# Fitting a helical minibinder to a DUF3168 protein

A tryptophan sits on one strand of this target, a DUF3168 domain-containing protein from Sphingomonadales, at a site that spans helices and arginine-rich strands. Our starting design is a 66-residue minibinder with two helices.

Target sequence: MKADHDMRAAVLALLRDDAVLGARINRVHDGMPAKATPPMLVVGECGGTDWGCKDRPGREVRITLTVEDDIETVTRIGGILALADEVVQRLSGTVAGWSIASLRLVRSRLLRTNAGRWNGLMDYRIRVLAAE

Starting binder: SSEEDKEDAKILIEMAKEAIEQYIKAAEELAKGNGKGAKELIELMIALSFIYAMEKRHLEKVLKEM

Modelled complex:
Amino acid sequence: MKADHDMRAAVLALLRDDAVLGARINRVHDGMPAKATPPMLVVGECGGTDWGCKDRPGREVRITLTVEDDIETVTRIGGILALADEVVQRLSGTVAGWSIASLRLVRSRLLRTNAGRWNGLMDYRIRVLAAE
Amino acid sequence: SSEEDKEDAKILIEMAKEAIEQYIKAAEELAKGNGKGAKELIELMIALSFIYAMEKRHLEKVLKEM
């Protein structure tokens, strides 16, 4: 539970702190907003399961990112997804007392909605162990 | 480890399955002559290319770590 929130907070901070990504979107939202102006990114709910060994507590954390864009062409949201993924990939080493054993993109989609908008989704798996 | 390699292989299989299924679906629609959706199919194929590029980057990272 603590690791789950620590990793989510780290991902949110990385995304909010990146100037190149920030120039391409209106906002990085902490959870789904009531109102949003595309292009924008949402850091969704996180969850986790126990992972690790007896001597080092660990978690497998799952985090979903979504991006929405409201123009016809797909290249803008495609670029936003690529930038966001590059930012998330920087999460490494020891963060908030957790040693990151691995970070994997486990699912990604980029789909046109019925309303003529583009939605992107990226699911990440982050495996951590308590730092020594 | 062997356990991590097996789990990474599962990720690769799921990524490949989803991409192949979407590509086949787009090609089937185009082949049926549903031409009113040709622009939408081209857009889907471009969207899949962005997805493939991002997934390829992660595959390269996994391979490098082996």

All structures and binding effects here are computed rather than measured. Each candidate makes replacements in the binder and is compared with the reference, the best design so far.

## F50Y

Problem: Would you expect F50Y to help the binder engage the target?

Solution: No, predicted engagement seems unaffected. On the binder's second helix, Tyr50 rests against target Thr75 and Gly78 just as Phe50 does. The added hydroxyl apparently contributes little, and Phe50 stays.

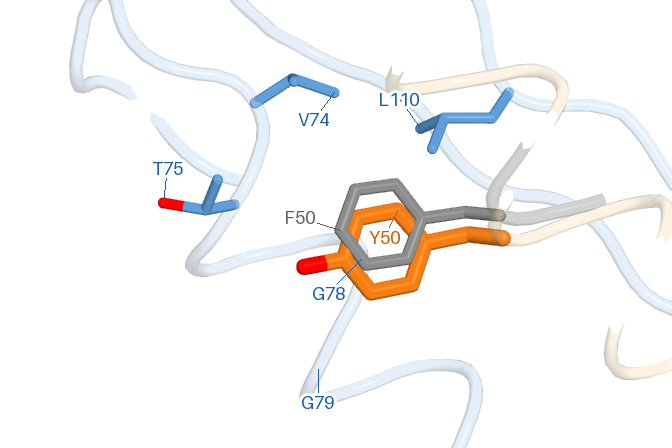
F50Y near target Thr75 and Gly78, with the old side chain gray, the new one orange and target residues blue. These views use one predicted model apiece and draw its polar contacts as dashes; some don't hold up in repeat predictions, and the text doesn't count them.

## I46F

Problem: Is predicted binding lower or higher after I46F?

Solution: Lower. Binder Ile46, on the second helix, makes a hydrophobic contact with target Val74. The candidate cannot be placed reliably, perhaps because the ring is too bulky here. Ile46 stays.

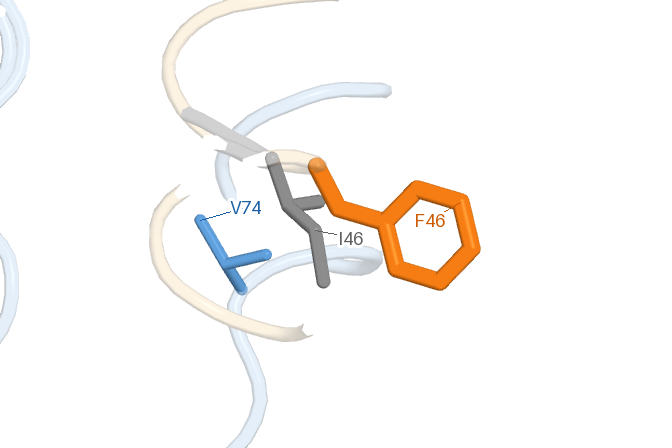
I46F beside target Val74.

## E43P and E55D

Problem: Where does the E43P, E55D candidate land relative to the reference?

Solution: Far below it in the prediction, with no dependable bound structure. In the reference, binder Glu43 forms a salt bridge with target Arg112 and lies against Trp118, the site's tryptophan, while binder Glu55 hydrogen-bonds to target Ser108. Proline removes a charge and can distort a helix, and aspartate shortens reach, so either could be responsible. Both are dropped.

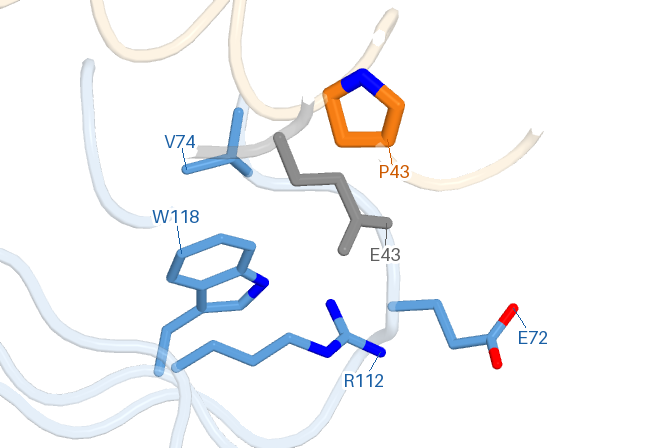
E43P near target Arg112 and Trp118.

## E18S

Problem: What would you expect E18S to do to binding strength, if anything?

Solution: Probably nothing, as modelled. Glu18, on the binder's first helix, forms salt bridges with target Arg107 and Arg109, whereas serine only grazes Arg109. Those bridges seem dispensable, possibly because water competes for the charges. The reference stands.

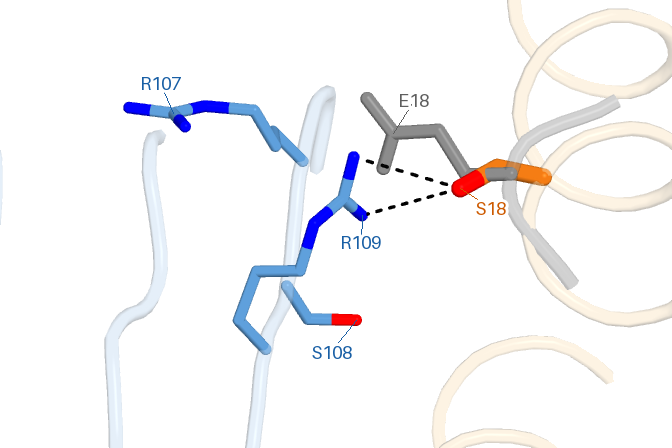
E18S beside target Arg107 and Arg109.

## M54I

Problem: Should M54I help the binder engage the target?

Solution: Yes, it is predicted to help. On the binder's second helix, Met54 touches target Asp85, Leu105 and Met122. Isoleucine gives up Leu105 but adds Leu81 and Ala82, suggesting that a compact, branched side chain fits the target's helix more snugly. This candidate becomes the reference.

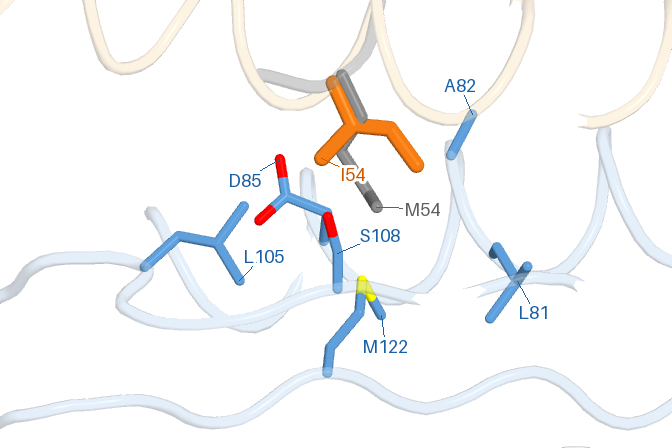
M54I among target Leu81, Ala82, Asp85, Leu105 and Met122.

## F50Y and V62I

Problem: Is predicted binding lower or higher after F50Y with V62I?

Solution: Neither; it is essentially the same. The ring at binder position 50 still covers target Thr75 and Gly78, and binder Ile62 leans on target Arg104 as valine does. With no new partners gained, a tie is understandable. Neither replacement is kept.

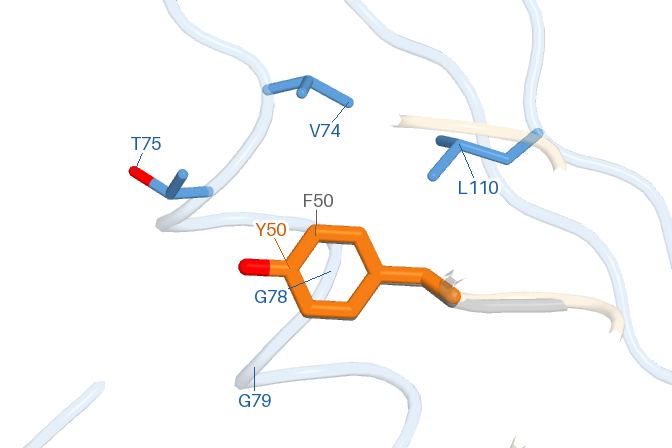
F50Y over target Thr75 and Gly78.

## K39R, E43Y and H58R

Problem: Where does the candidate with K39R, E43Y and H58R land?

Solution: Far below the reference in predicted binding, and its placement is uncertain. Binder Lys39 only brushes target Glu72, but tyrosine removes the charge that pairs with target Arg112. Arginine also displaces binder His58, which hydrogen-bonds to target Asp85 and Gln89 and rests on Leu105. The effects cannot be separated, and all three are dropped.

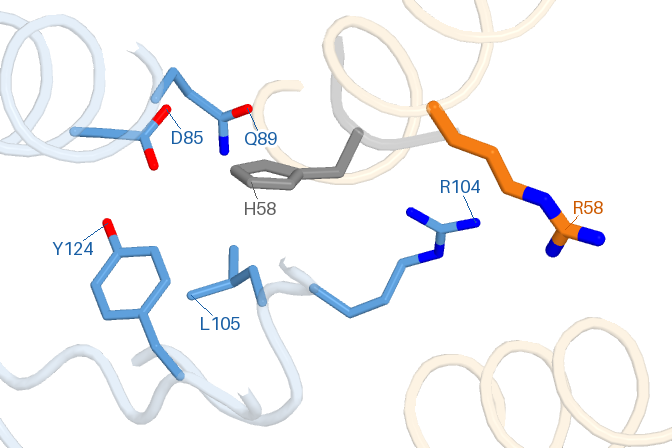
H58R near target Asp85, Gln89 and Leu105, with the candidate laid onto the reference pose.

## E7P, E43S and F50L

Problem: What might E7P, E43S and F50L together do to binding strength?

Solution: Probably weaken it greatly, and no trustworthy complex emerges. Binder Glu7 and Glu43 lose the charges that pair with target Arg127 and Arg112, respectively, and leucine removes the flat ring over target Gly78. Any of these could matter. The reference stands.

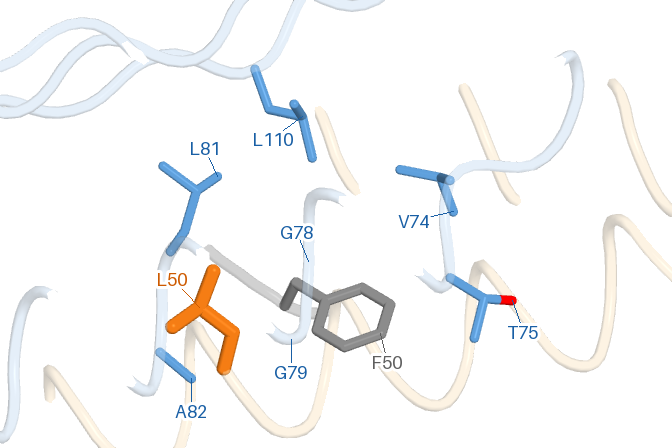
F50L near target Thr75 and Gly78.

## E7P, M15L and E65R

Problem: Would you expect E7P, M15L and E65R to help engagement?

Solution: No, together they should hinder it, according to the prediction. Binder Pro7 loses the bridge to target Arg127. Binder Met15 spans target Leu105, Val106 and Arg107, while leucine merely skims Leu105. Binder Arg65 turns a salt bridge with target Arg104 into a meeting of like charges.

Elsewhere, binder His58 trades its bond to target Gln89 for one to the Leu105 backbone and gains contact with Tyr124, while binder Arg57 releases target Glu86. Lost packing and poorer charge matching plausibly share the blame. Nothing is kept.

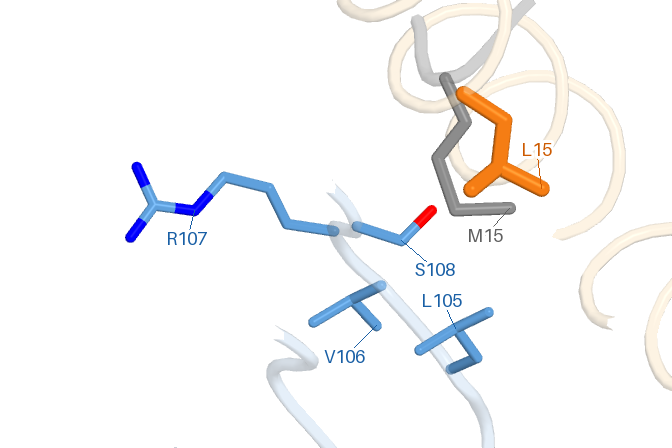
M15L beside target Leu105, Val106 and Arg107.

## M15W, A47I and E55L

Problem: Is predicted binding lower or higher after M15W, A47I and E55L?

Solution: Much lower, with no reliable docked arrangement. Added bulk may crowd binder position 15 against the target's strand, or position 47, where alanine nestles against target Leu110 and Trp118. Leucine also cannot make the side-chain hydrogen bond to target Ser108. No single cause is isolated, and the reference stands.

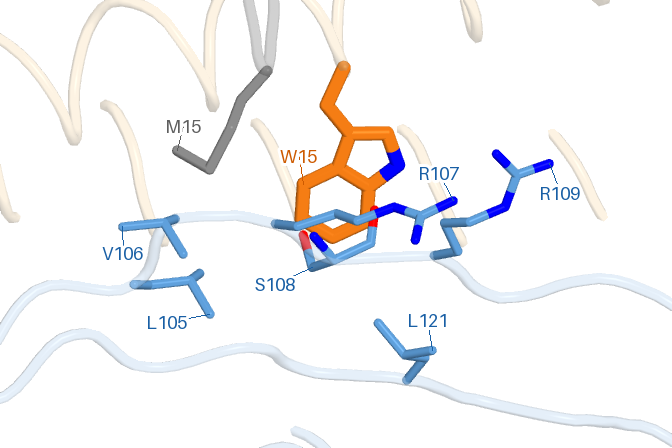
M15W near target Leu105, Val106 and Arg107, with the candidate superimposed on the reference pose.

## H58N

Problem: Where does the H58N candidate land relative to the reference?

Solution: On par, as computed. Binder Asn58 preserves histidine's hydrogen bonds to target Asp85 and Gln89 and its contact with Leu105. It packs less extensively, and binder Ile54 loses target Met122, so the polar bonds may matter more than the ring. His58 stays in the reference.

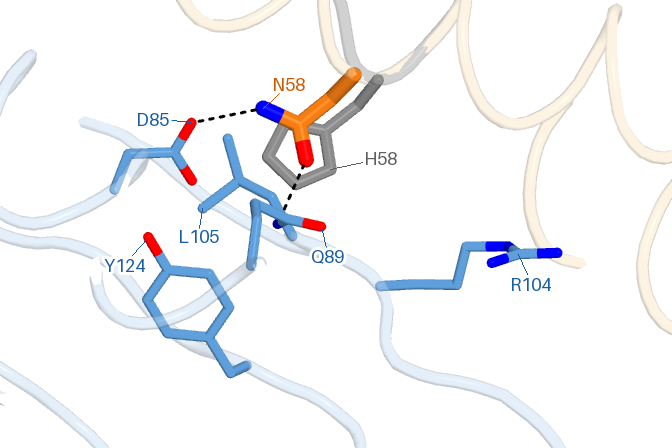
H58N among target Asp85, Gln89 and Leu105.

## E55D

Problem: What would you expect E55D alone to do to binding strength?

Solution: Probably weaken it sharply, leaving the modelled placement in doubt. Aspartate keeps the charge of binder Glu55 but is one methylene shorter, so it may fail to reach target Ser108. This replacement could by itself account for the earlier drop with E43P. Glu55 stays.

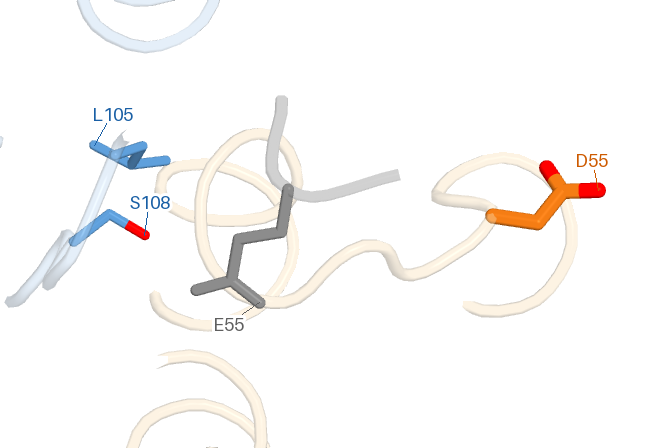
E55D near target Ser108 and Leu105, with the candidate laid onto the reference pose.

## E18R and E43F

Problem: Should E18R with E43F help the binder engage the target?

Solution: No, the pair is predicted to hinder it severely, and the bound geometry is unresolved. Binder Arg18 puts a positive charge where glutamate pairs with target Arg107, and binder Phe43 cannot bridge to target Arg112. Every candidate replacing Glu43 fares badly, though always with other replacements present. Both glutamates stay.

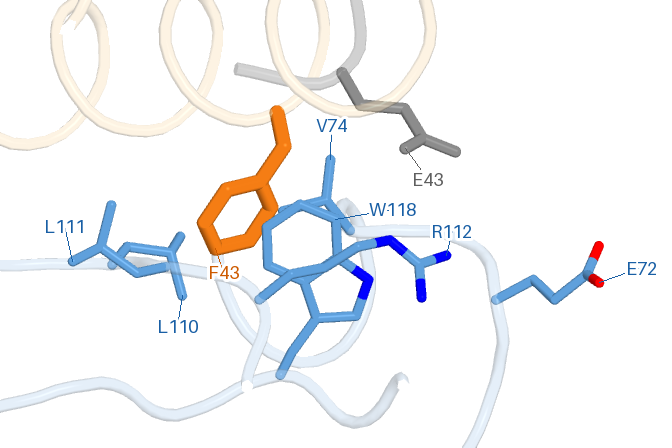
E43F near target Arg112 and Trp118, with the candidate overlaid on the reference pose.

## E4K and I11D

Problem: Is predicted binding lower or higher after E4K with I11D?

Solution: Neither; it is about level. On the binder's first helix, Lys4 loses glutamate's hydrogen bond to target Trp51, while Asp11 exchanges isoleucine's contact with target Val106 for a salt bridge to Arg125. The changes may cancel, or each may be minor. Neither is kept.

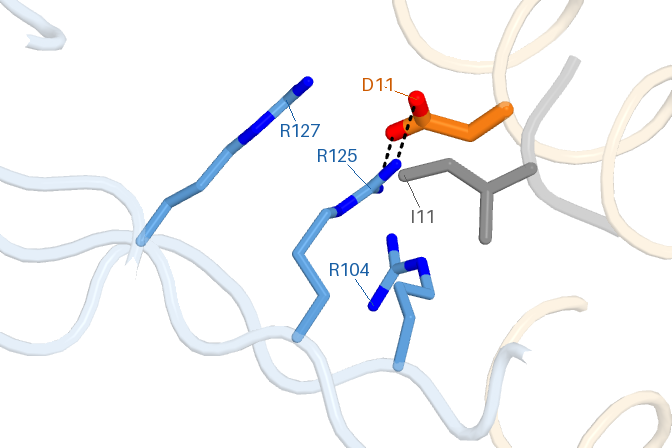
I11D near target Arg104, Arg125 and Arg127, with the old binder laid onto the new pose.

## G37N and I51L

Problem: Where does the G37N, I51L candidate land relative to the reference?

Solution: Far above it in predicted binding. Binder position 37 lies in a loop and has no lasting target contact before or after. On the second helix, Leu51 meets target Ser108, Arg109 and Leu110, as isoleucine does. Elsewhere, binder Asp5 gains a salt bridge to target Arg104, and binder Asp8 settles against that arginine.

Leucine's shape and greater helix preference might seat the binder better, or the loop might matter, but the local contacts do not explain the gain. Both replacements enter the reference.

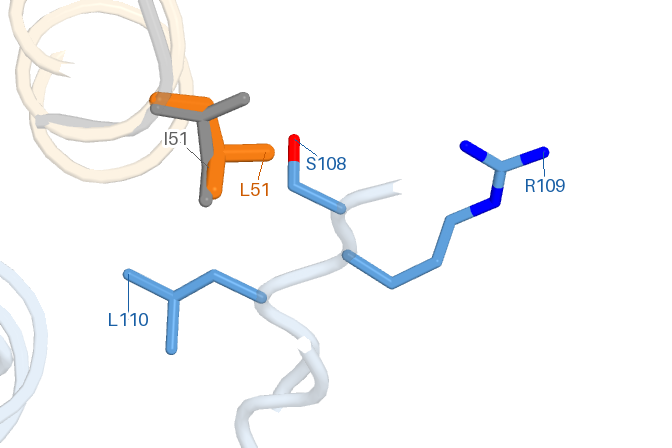
I51L against target Ser108, Arg109 and Leu110.

## I20A

Problem: What would you expect I20A to do to binding strength, if anything?

Solution: Probably weaken it, the prediction says. Neither side chain at this first-helix position holds a contact with the target, so the interface offers no explanation. Isoleucine may support the binder's own fold, and it stays.

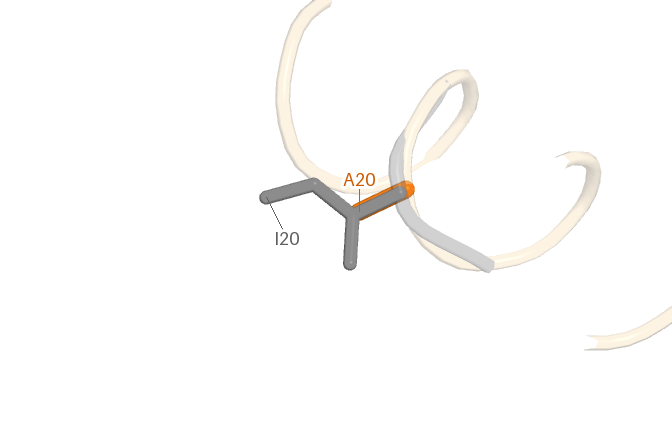
I20A, with no target residue close enough to be drawn.

## R57A, H58N and E65A

Problem: Would you expect R57A, H58N and E65A to help engagement?

Solution: Yes, they are predicted to help. Binder Ala57 gives up arginine's bonds to target Asp85 and the Ala82 backbone, and binder Ala65 loses the bridge to target Arg104. Binder Asn58 keeps the hydrogen bonds to target Asp85 and Gln89, while binder Ile54 loses target Met122.

Such losses do not explain an improvement. H58N alone tied on an earlier reference, so the helix-favoring alanines may contribute, but neither is isolated. All three enter the reference.

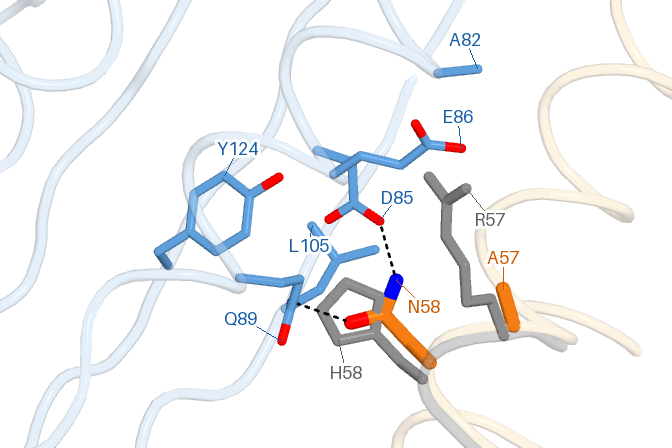
H58N and R57A near target Ala82, Asp85, Gln89 and Leu105.

## I46L and N58K

Problem: Is predicted binding lower or higher after I46L with N58K?

Solution: Much lower, and the complex cannot be modelled with assurance. Binder Leu46 changes the shape presented to target Val74. Binder Lys58, like arginine before it, may be too long for the spot by target Asp85 and Gln89 that suits histidine and asparagine. Either could be at fault, and both are dropped.

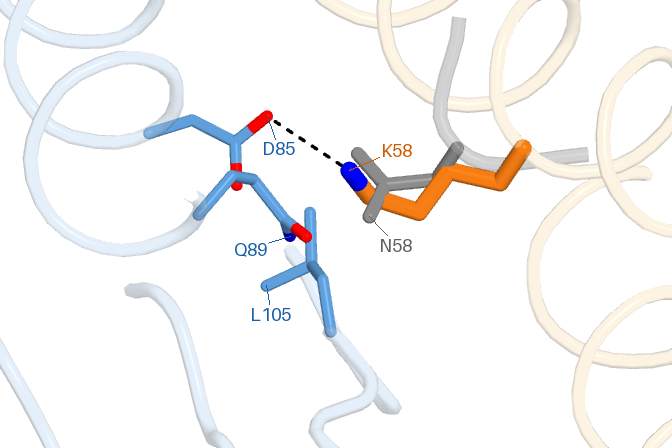
N58K near target Asp85, Gln89 and Leu105.

## L51G

Problem: Where does the L51G candidate land relative to the reference?

Solution: Far below it in the prediction, without a credible bound structure. Glycine removes the binder side chain covering target Ser108, Arg109 and Leu110, and probably loosens the helix too. Leu51 stays.

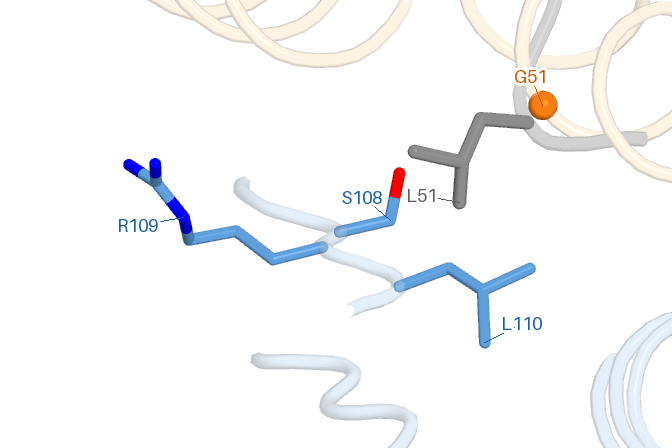
L51G beside target Ser108, Arg109 and Leu110.

## What the predictions favor

The best design carries G37N, I51L, M54I, R57A, H58N and E65A. It is predicted to bind far better than the starting design, with a confidently modelled interface.

Final binder: SSEEDKEDAKILIEMAKEAIEQYIKAAEELAKGNGKNAKELIELMIALSFLYAIEKANLEKVLKAM

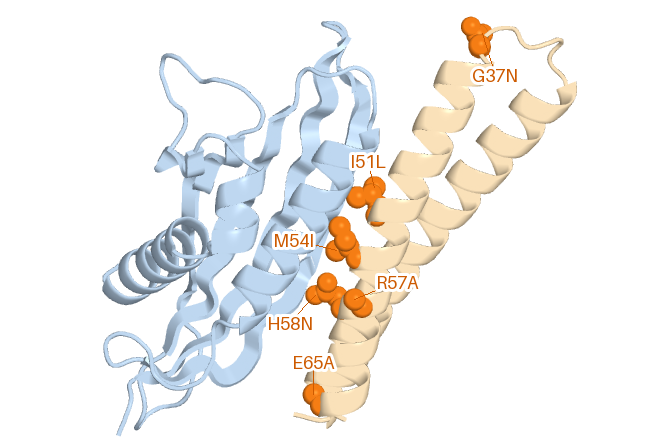
The final complex, with the target pale blue, the binder pale orange and side chains that differ from the start as orange spheres.

The binder's second helix carries most of the interface. The predictions favor a closely fitted hydrophobic stripe: Ile46 on target Val74, phenylalanine or tyrosine at 50 over target Thr75 and Gly78, Leu51 along target Ser108 to Leu110, and Ile54 against target Leu81 and Ala82. Small Ala47 is retained beside target Trp118, though it is never tested alone.

Among the binder's polar positions, the clearest preference is for full-length Glu55 reaching target Ser108. Position 58 accepts histidine or asparagine for bonding to target Asp85 and Gln89. Glu43, paired with target Arg112, looks worth preserving on evidence from combined replacements. On the first helix, Met15 lies along the target's strand, and Glu4, Asp5 and Asp8 complement the target patch of Arg104, Arg125 and Arg127. Not every salt bridge is needed, as binder positions 18, 57 and 65 suggest.

The predictions argue against phenylalanine at binder position 46, glycine at 51, aspartate at 55 and trimming Ile20 to alanine. More tentatively, they discourage helical prolines, long positive side chains at 58 and new positive charges facing the target's arginines.